Editing a minibinder against a DUF6252 family protein

The target was a DUF6252 family protein from Mucilaginibacter: MKKNLLLLSVLFLFLTACGKKDCCVMPKQPFITAEKNSAHWTADPTSSTLVGDTVAIFGTNFSTTLEETLTLQFKASAPGKYTLKGKQAWYYNTIGRDVIVSEYQLDDTFANSVEITAFNKDSNVIAGTFSVKLKHTYPSDKPASLQFLNGKFQIQLHKYK

The starting design was a 70-residue minibinder: DDELIILQLIPKLKDKNLPKRKMLFFTYDKNPEKIAERIEEELEKRGFDVEVEVEERGTMYAIRITVFRR

Predicted structure:
């Protein structure tokens, strides 16, 4: 009974879509992607925030056995290019979402940057590109560097006052 | 907040299959040092040898918990 009702509901929605053009507008899905040490990389950006004029981009993967988080933080109120230094970027791996097993900090000798190509202040949607290099800091015996090149994002920021 | 962090930590510190060397939490709290002090006190009361540090990360604070083997 319910499965037949579901089929009729799908058919009904199809008919209404033909009569209501505005209701067929699909929202864009947030994304963050890059070439991580030359391999295609994607992550979940939904934890990204806006506090005042400070943007914090999080790219997370928690579904793998070794979880990862990339963070990028910078002050921005408009499209433009922003240089990142010091603690403005950070990458770490976890188990159980909070036990750190490896950690990378920004390599300031690289031209680390974010370019914002669109910043919608009404919807808090930000889009742009990034390129960063990080160096390994923990544990001390791990290989030296991590590059995120050709980074791209379109992100719905969660705004805090 | 610090009580919720402690309640989340205790099961992970007792789990022998998880590496327990460093843990990380973020807070927006205006007094992150008090949260860190509370966590350190409660973990030490429960027999853990820990060091808890606060690091400013933009508009947040990172609370790092290092657990030493006894």
């Amino acid at each position: 009974m319910k499965k037949n009702l579901l089929l009729l509901s799908v058919l009904f929605l199809f008919l209404t879509a033909c009569g209501k053009k505005d209701c067929c507008v699909m929202p864009k899905q947030p994304f963050i992607t890059a070439e991580k040490n030359s391999a295609h990389w994607t992550a979940d950006p939904t934890s990204s925030t806006l506090v005042g004029d400070t943007v914090a981009i999080f790219g997370t993967n928690f579904s793998t056995t070794l979880e990862e988080t990339l963070t990028l933080q910078f002050k921005a109120s408009a499209p433009g290019k922003y240089t990142l230094k010091g603690k403005q970027a950070w990458y770490y791996n976890t188990i159980g979402r909070d036990v750190i097993v490896s950690e990378y900090q920004l390599d300031d000798t690289f031209a680390n940057s974010v370019e914002i190509t669109a910043f919608n202040k009404d919807s808090n949607v930000i889009a742009g590109t990034f390129s960063v290099k990080l160096k390994h800091t923990y544990p001390s015996d791990k290989p030296a560097s991590l590059q995120f090149l050709n980074g791209k994002f379109q992100i719905q920021l969660h705004k805090y006052k | 907040d610090d009580e919720l962090i402690i309640l989340q930590l205790i099961p992970k510190l007792k789990d022998k299959n998880l590496p327990k060397r460093k843990m990380l939490f973020f807070t927006y709290d205006k007094n992150p040092e008090k949260i860190a002090e509370r966590i350190e006190e409660e973990l030490e009361k429960r027999g853990f040898d820990v060091e808890v540090e606060v690091e400013e990360r933009g508009t947040m604070y990172a609370i790092r918990i290092t657990v030493f083997r006894r």

All structures and binding effects were predicted from modelled interfaces, not measured.

The first mutant combined Leu24Pro and Gly58Leu. Leu24, on the binder's first strand, lay against target Trp90, Tyr92 and Ile100 and shared a backbone hydrogen bond with target Asp98, while Gly58, in a loop, grazed target Gln73. Relative to the start, the pair was predicted to disfavor complex formation. No reliable pose emerged. Proline lacks a backbone NH and may have spoiled strand pairing, though neither edit was tried alone.

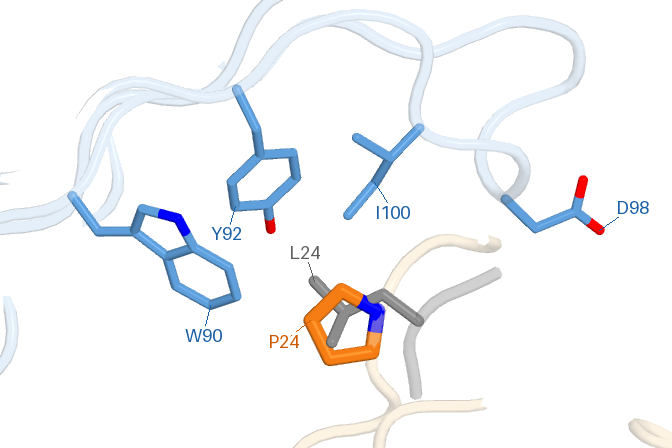
Leu24Pro, with the old side chain gray, the new one orange, and target Trp90, Tyr92, Asp98 and Ile100 blue. In every panel, a dashed line is a polar contact in that particular model; the text goes by what most predictions agree on, which may be fewer bonds.

Next, Glu55Pro replaced a second-strand residue that formed a salt bridge with target Lys87. With this edit, predicted affinity fell sharply. The binder could not be placed with confidence, perhaps because proline both removed the charge and strained the strand.

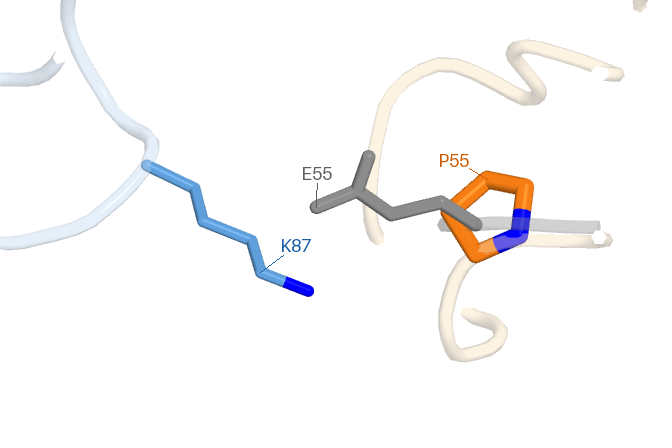
Glu55Pro, overlaid on the earlier pose beside target Lys87.

Phe25Pro changed a first-strand residue that rested against target Asp98. The predicted outcome was a loss of affinity. The pose was again uncertain, and proline plausibly distorted the strand that paired with the target.

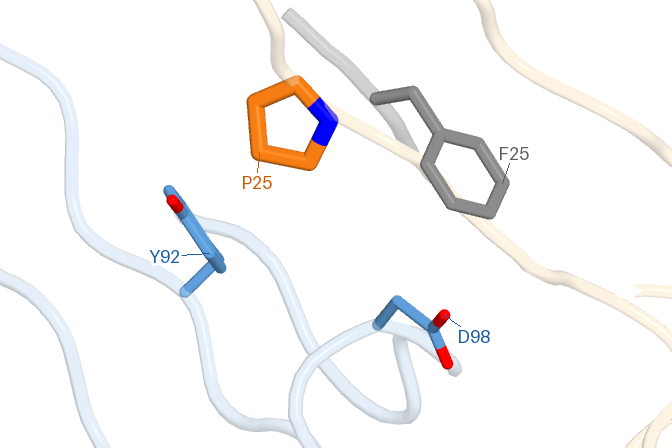
Phe25Pro, overlaid on the earlier pose near target Tyr92 and Asp98.

Arg21Phe, Met23Gln and Leu24Val came together. Loop residue Arg21 had brushed target Tyr138, Met23 had touched target Val99, and Leu24 had covered the patch around target Trp90. Carrying all three, the binder was expected to bind far worse than the start. No dependable pose was found. A more polar residue at 23 and a shorter one at 24 may have weakened hydrophobic packing.

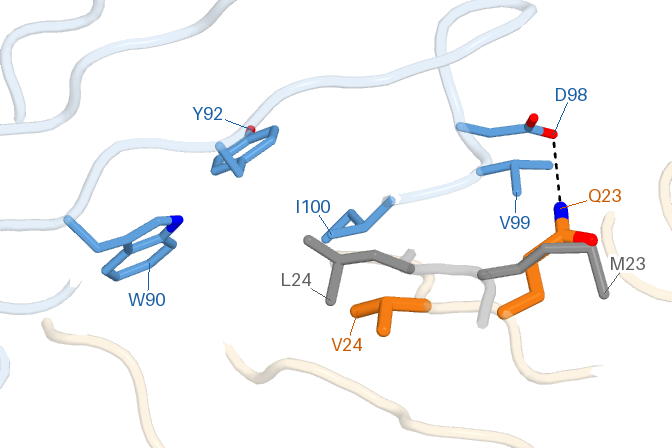
Leu24Val and Met23Gln with target Trp90, Tyr92, Asp98, Val99 and Ile100.

Met23Asn and Phe25His altered the first-strand residues touching target Val99 and Asp98, respectively. Relative to the start, they seemed in the model to disfavor complex formation strongly. There was no trustworthy pose to inspect, but the result suggested that this stretch needed nonpolar side chains.

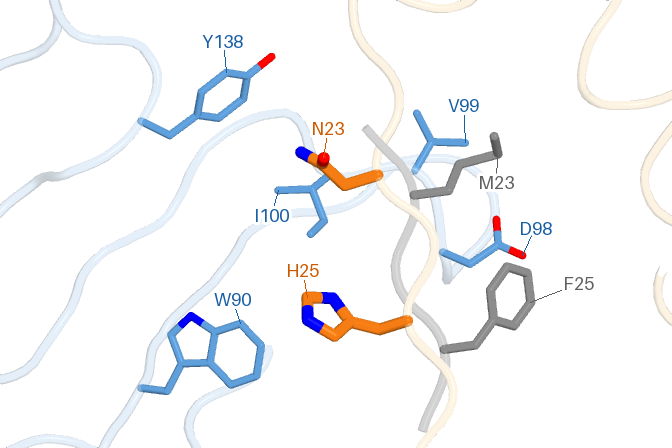
Met23Asn and Phe25His, overlaid on the earlier pose near target Asp98, Val99 and Ile100.

Glu55Lys reversed the charge facing target Lys87. After this edit, computed affinity dropped steeply, and no convincing pose remained. Lysine usually tolerates a strand, so the likeliest link with the proline result was the missing salt bridge, perhaps compounded here by repulsion.

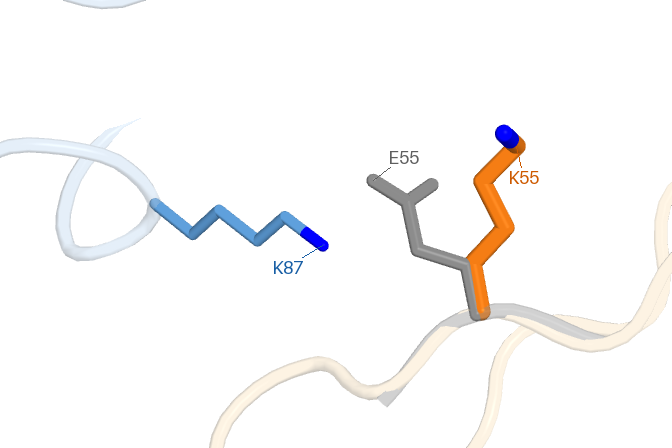
Glu55Lys, overlaid on the earlier pose beside target Lys87.

Leu24Phe enlarged the side chain lying against target Trp90, Tyr92 and Ile100. The predicted outcome was a gain of affinity, and this mutant became the working design. Phe24 kept those contacts and the backbone bond and also pressed against target Asp98, which binder Phe25 no longer touched. Binder Lys22 and Phe26 gained packing with target Ile100 and Phe58, respectively. The ring probably covered the aromatic patch more fully.

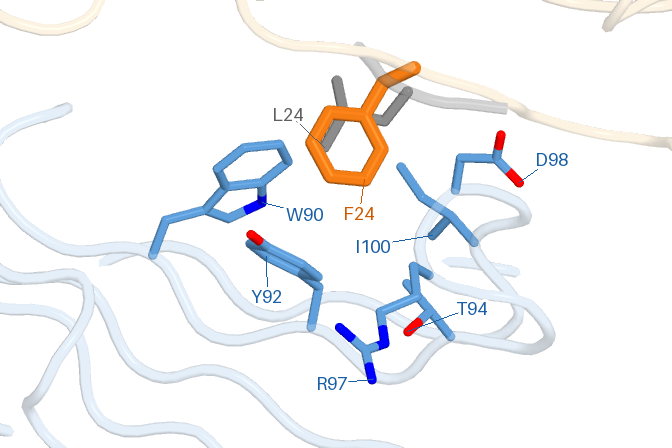
Leu24Phe among target Trp90, Tyr92, Asp98 and Ile100.

Phe24Leu then took that ring away, alongside Tyr28Phe at a loop position touching target Tyr160. Carrying both, the binder was predicted to bind worse than the working design. Phe28 touched target Val51 as well as Tyr160, while Leu24 resumed its original contacts. Undoing the previous gain may have been enough to explain the decline.

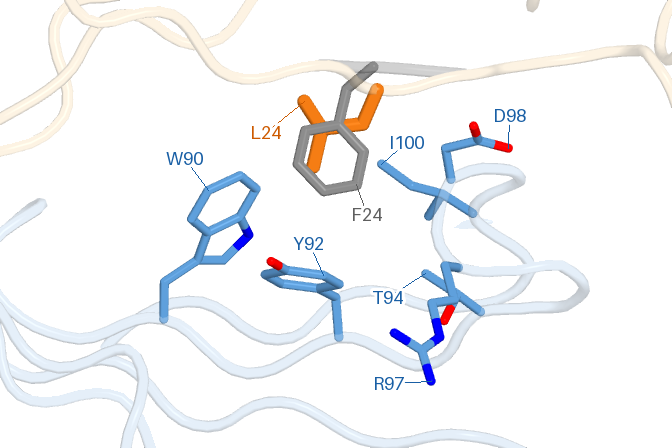
Phe24Leu among target Trp90, Tyr92, Asp98 and Ile100.

Phe24Leu appeared again with Phe26Ile, at a first-strand position touching target Phe58 and Trp90. Relative to the working design, this pair was predicted to favor complex formation, and both edits were carried forward. Ile26 kept only target Trp90, binder Phe25 regained target Asp98, and binder Tyr28 reached target Thr49, though binder Lys22 lost contacts. Since Ile26 was now the sole difference from the start, it accounted for the advance over that design, perhaps because its beta-branched shape suited the strand.

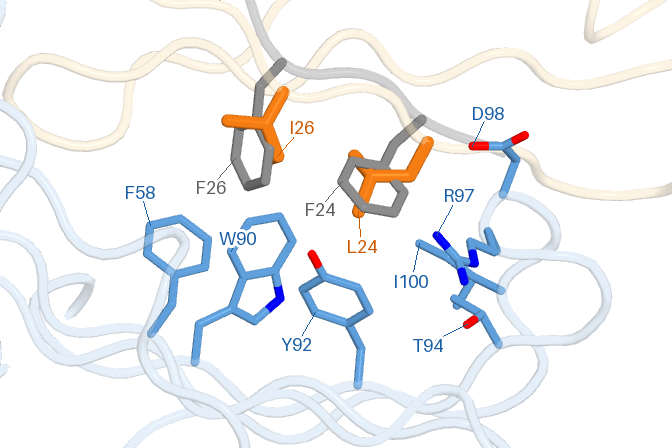
Phe24Leu and Phe26Ile with target Phe58, Trp90, Tyr92 and Ile100.

Leu7Lys was paired with Tyr28Phe. Leu7, in the first helix, had no lasting target contact, whereas Tyr28 hydrogen-bonded to target Thr49 and lay against target Val51 and Tyr160. With these edits, modelled affinity decreased greatly. Neither new residue held a steady contact with the target. A charge at position 7 might have disturbed the binder's own fold.

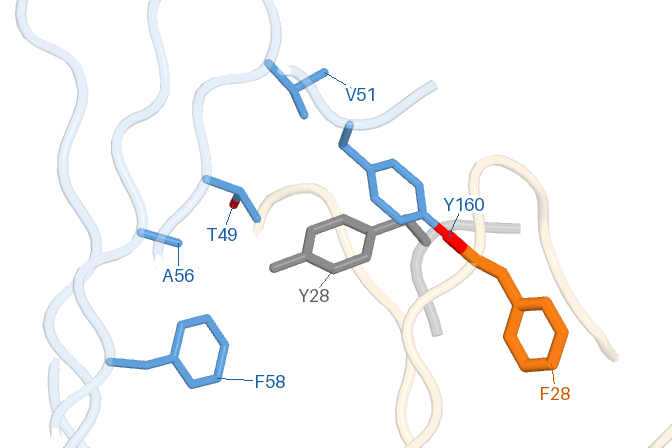
Tyr28Phe with target Thr49, Val51, Ala56, Phe58 and Tyr160.

Tyr28Phe alone removed the hydroxyl from the residue bonded to target Thr49. The prediction was essentially no change in affinity, so the working design kept its tyrosine. Phe28 touched target Thr49, Val51, Ala56, Phe58 and Tyr160, apparently trading a hydrogen bond for broader packing. That pointed to Leu7Lys as the source of the preceding loss.

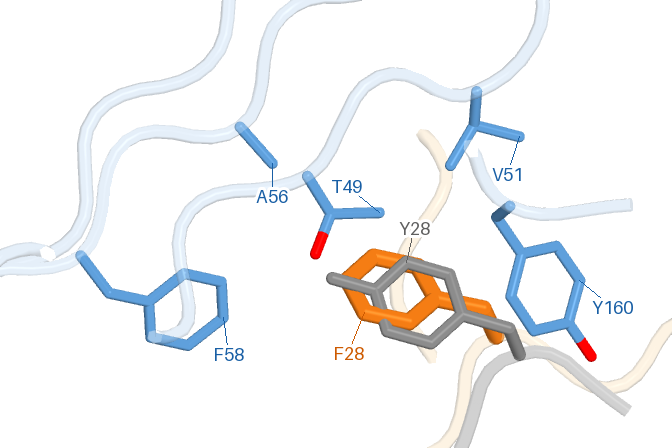
Tyr28Phe beside target Thr49, Val51, Ala56, Phe58 and Tyr160.

Tyr28Leu changed the same loop residue, together with Glu56Tyr at a second-strand position that skimmed target Lys87. Carrying these, the binder was expected to bind worse than the working design. Leu28 reached only target Tyr160, and Tyr56 still hardly met Lys87. Position 28 probably needed a ring to span its patch, although Tyr56 may have contributed.

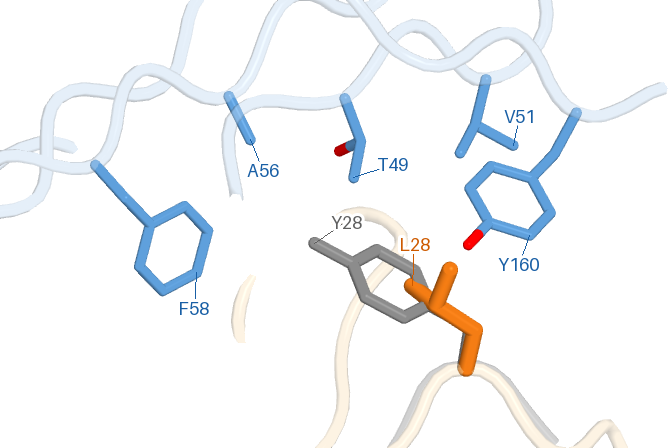
Tyr28Leu with target Thr49, Val51, Ala56, Phe58 and Tyr160.

Lys12Leu and Arg21Val followed. From the first helix, Lys12 formed a salt bridge with target Asp98 and a hydrogen bond to the backbone of target Gly96; Arg21 only brushed target Tyr138. Relative to the working design, the edits were predicted to disfavor complex formation. Both new side chains met target Val99, which apparently did not repay the lost polar bonds.

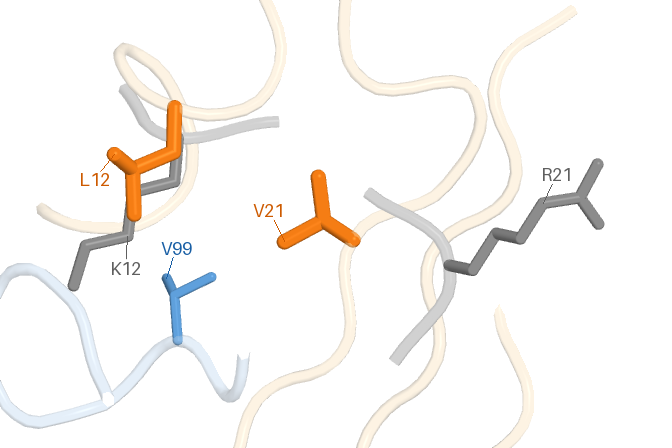
Lys12Leu and Arg21Val near target Val99, with the old binder overlaid on the new pose.

Lys12Met by itself replaced that partner of target Gly96 and Asp98. With this edit, computed affinity decreased. Met12, like leucine, settled against target Val99, supporting the inference that lysine's charged tip mattered.

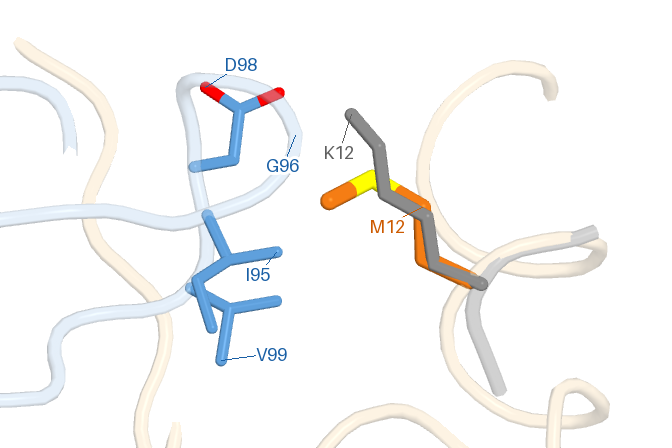
Lys12Met with target Ile95, Gly96, Asp98 and Val99.

Leu43Val came with Arg64Tyr. Leu43, in the second helix, made no consistent target contact, while Arg64, on the third strand, formed a salt bridge with target Glu103. The predicted outcome was a gain of affinity, and both edits joined the working design. Val43 stayed out of the interface, and Tyr64 lay against Glu103 and hydrogen-bonded to it. Binder Arg57 took up a salt bridge to that glutamate, despite nearing the like charge of target Lys87, and binder Lys22 regained packing with target Ile100. This rearrangement may have helped, but the edits were never separated.

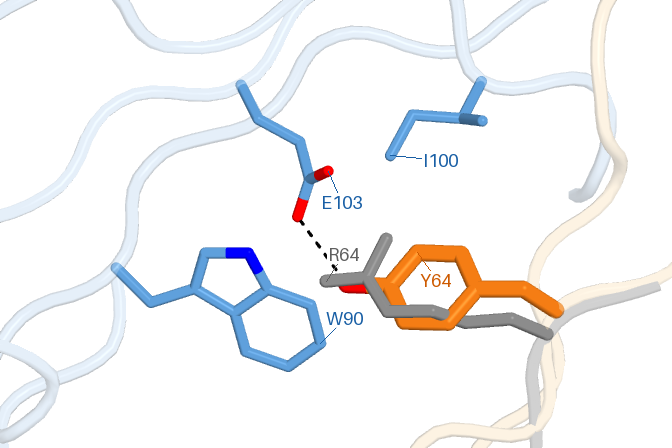
Arg64Tyr with target Trp90, Ile100 and Glu103.

Another mutant combined Lys22Arg, Tyr28Phe and Thr59Val. First-strand Lys22 paired its backbone with target Ile100 and touched target Tyr138, Tyr28 bonded to target Thr49, and loop residue Thr59 rested on target Val51 and Thr54. Carrying all three, the binder was predicted to bind better, and it became the working design. Arg22 added a salt bridge to target Glu103 as binder Arg57 left it, Phe28 spread onto target Ala56 and Phe58, and Val59 added a backbone hydrogen bond to target Gln73. Binder Ile26 also reached target Phe58 and Tyr92, and binder Asp29 bonded to target Tyr160. Since Tyr28Phe had been neutral earlier, arginine's reach or valine's nonpolar surface may have mattered, alone or in combination with it.

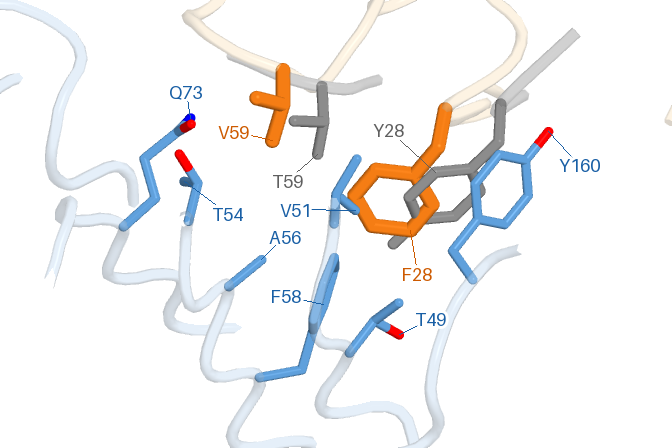
Tyr28Phe and Thr59Val with target Thr49, Val51, Thr54, Phe58, Gln73 and Tyr160.

Arg69Lys changed a residue near the binder's end with no persistent target contact. Relative to the working design, it seemed in the model to leave complex formation unaffected, and it was not kept. Lys69 made no steady contact either, as might be expected of a conservative swap outside the interface.

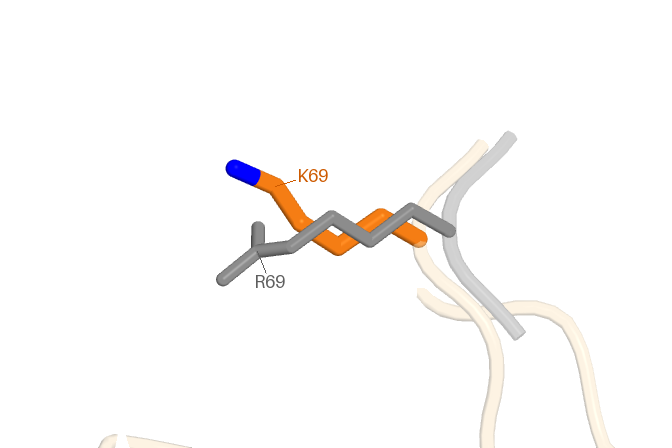
Arg69Lys, with no target residue near enough to draw.

Phe25Asn, Asp29Gln and Arg57Asn were tried together. Phe25 touched target Asp98, and the backbone of loop residue Asp29 bonded to target Tyr160. Second-strand Arg57 lay against target Lys87 and Trp90 and hydrogen-bonded to target Gln73, Ala89 and Gln105. With these edits, predicted affinity fell sharply, and the working design stood. No reliable pose emerged. Asparagine was probably too short to sustain arginine's network, though losing Phe25 could also have been costly.

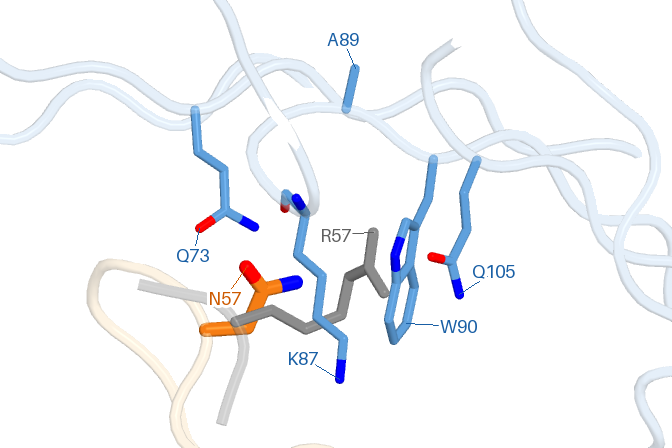
Arg57Asn with target Gln73, Lys87, Ala89, Trp90 and Gln105.

The best design overall, predicted to bind far better than the start, carried Lys22Arg, Phe26Ile, Tyr28Phe, Leu43Val, Thr59Val and Arg64Tyr: DDELIILQLIPKLKDKNLPKRRMLFITFDKNPEKIAERIEEEVEKRGFDVEVEVEERGVMYAIYITVFRR

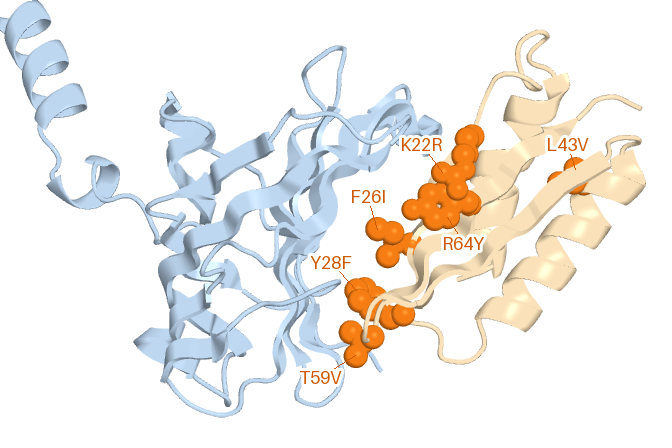
The final complex, with the target pale blue, the binder pale orange, and side chains that differ from the start as orange spheres.

So what did this target want? The predictions favored a binder strand pairing through positions 22 and 24 with the backbone of target Ile100 and Asp98, and nonpolar side chains from 23 to 26. Leucine or phenylalanine at 24 and isoleucine at 26 suited the patch around target Trp90, although Phe24 and Ile26 were never combined, and an aromatic ring at 28 suited the surface by target Val51 and Tyr160.

Around that core, they favored lysine at 12 for target Asp98 and glutamate at 55 for target Lys87. On the evidence of grouped edits, they also favored arginine at 22 and tyrosine at 64 for target Glu103, arginine at 57, and valine at 59. They argued against proline in the contacting strands, polar replacements at 23 and 25, removing the charge at 12 or reversing it at 55, and lysine at 7, even though that position made no steady contact with the target.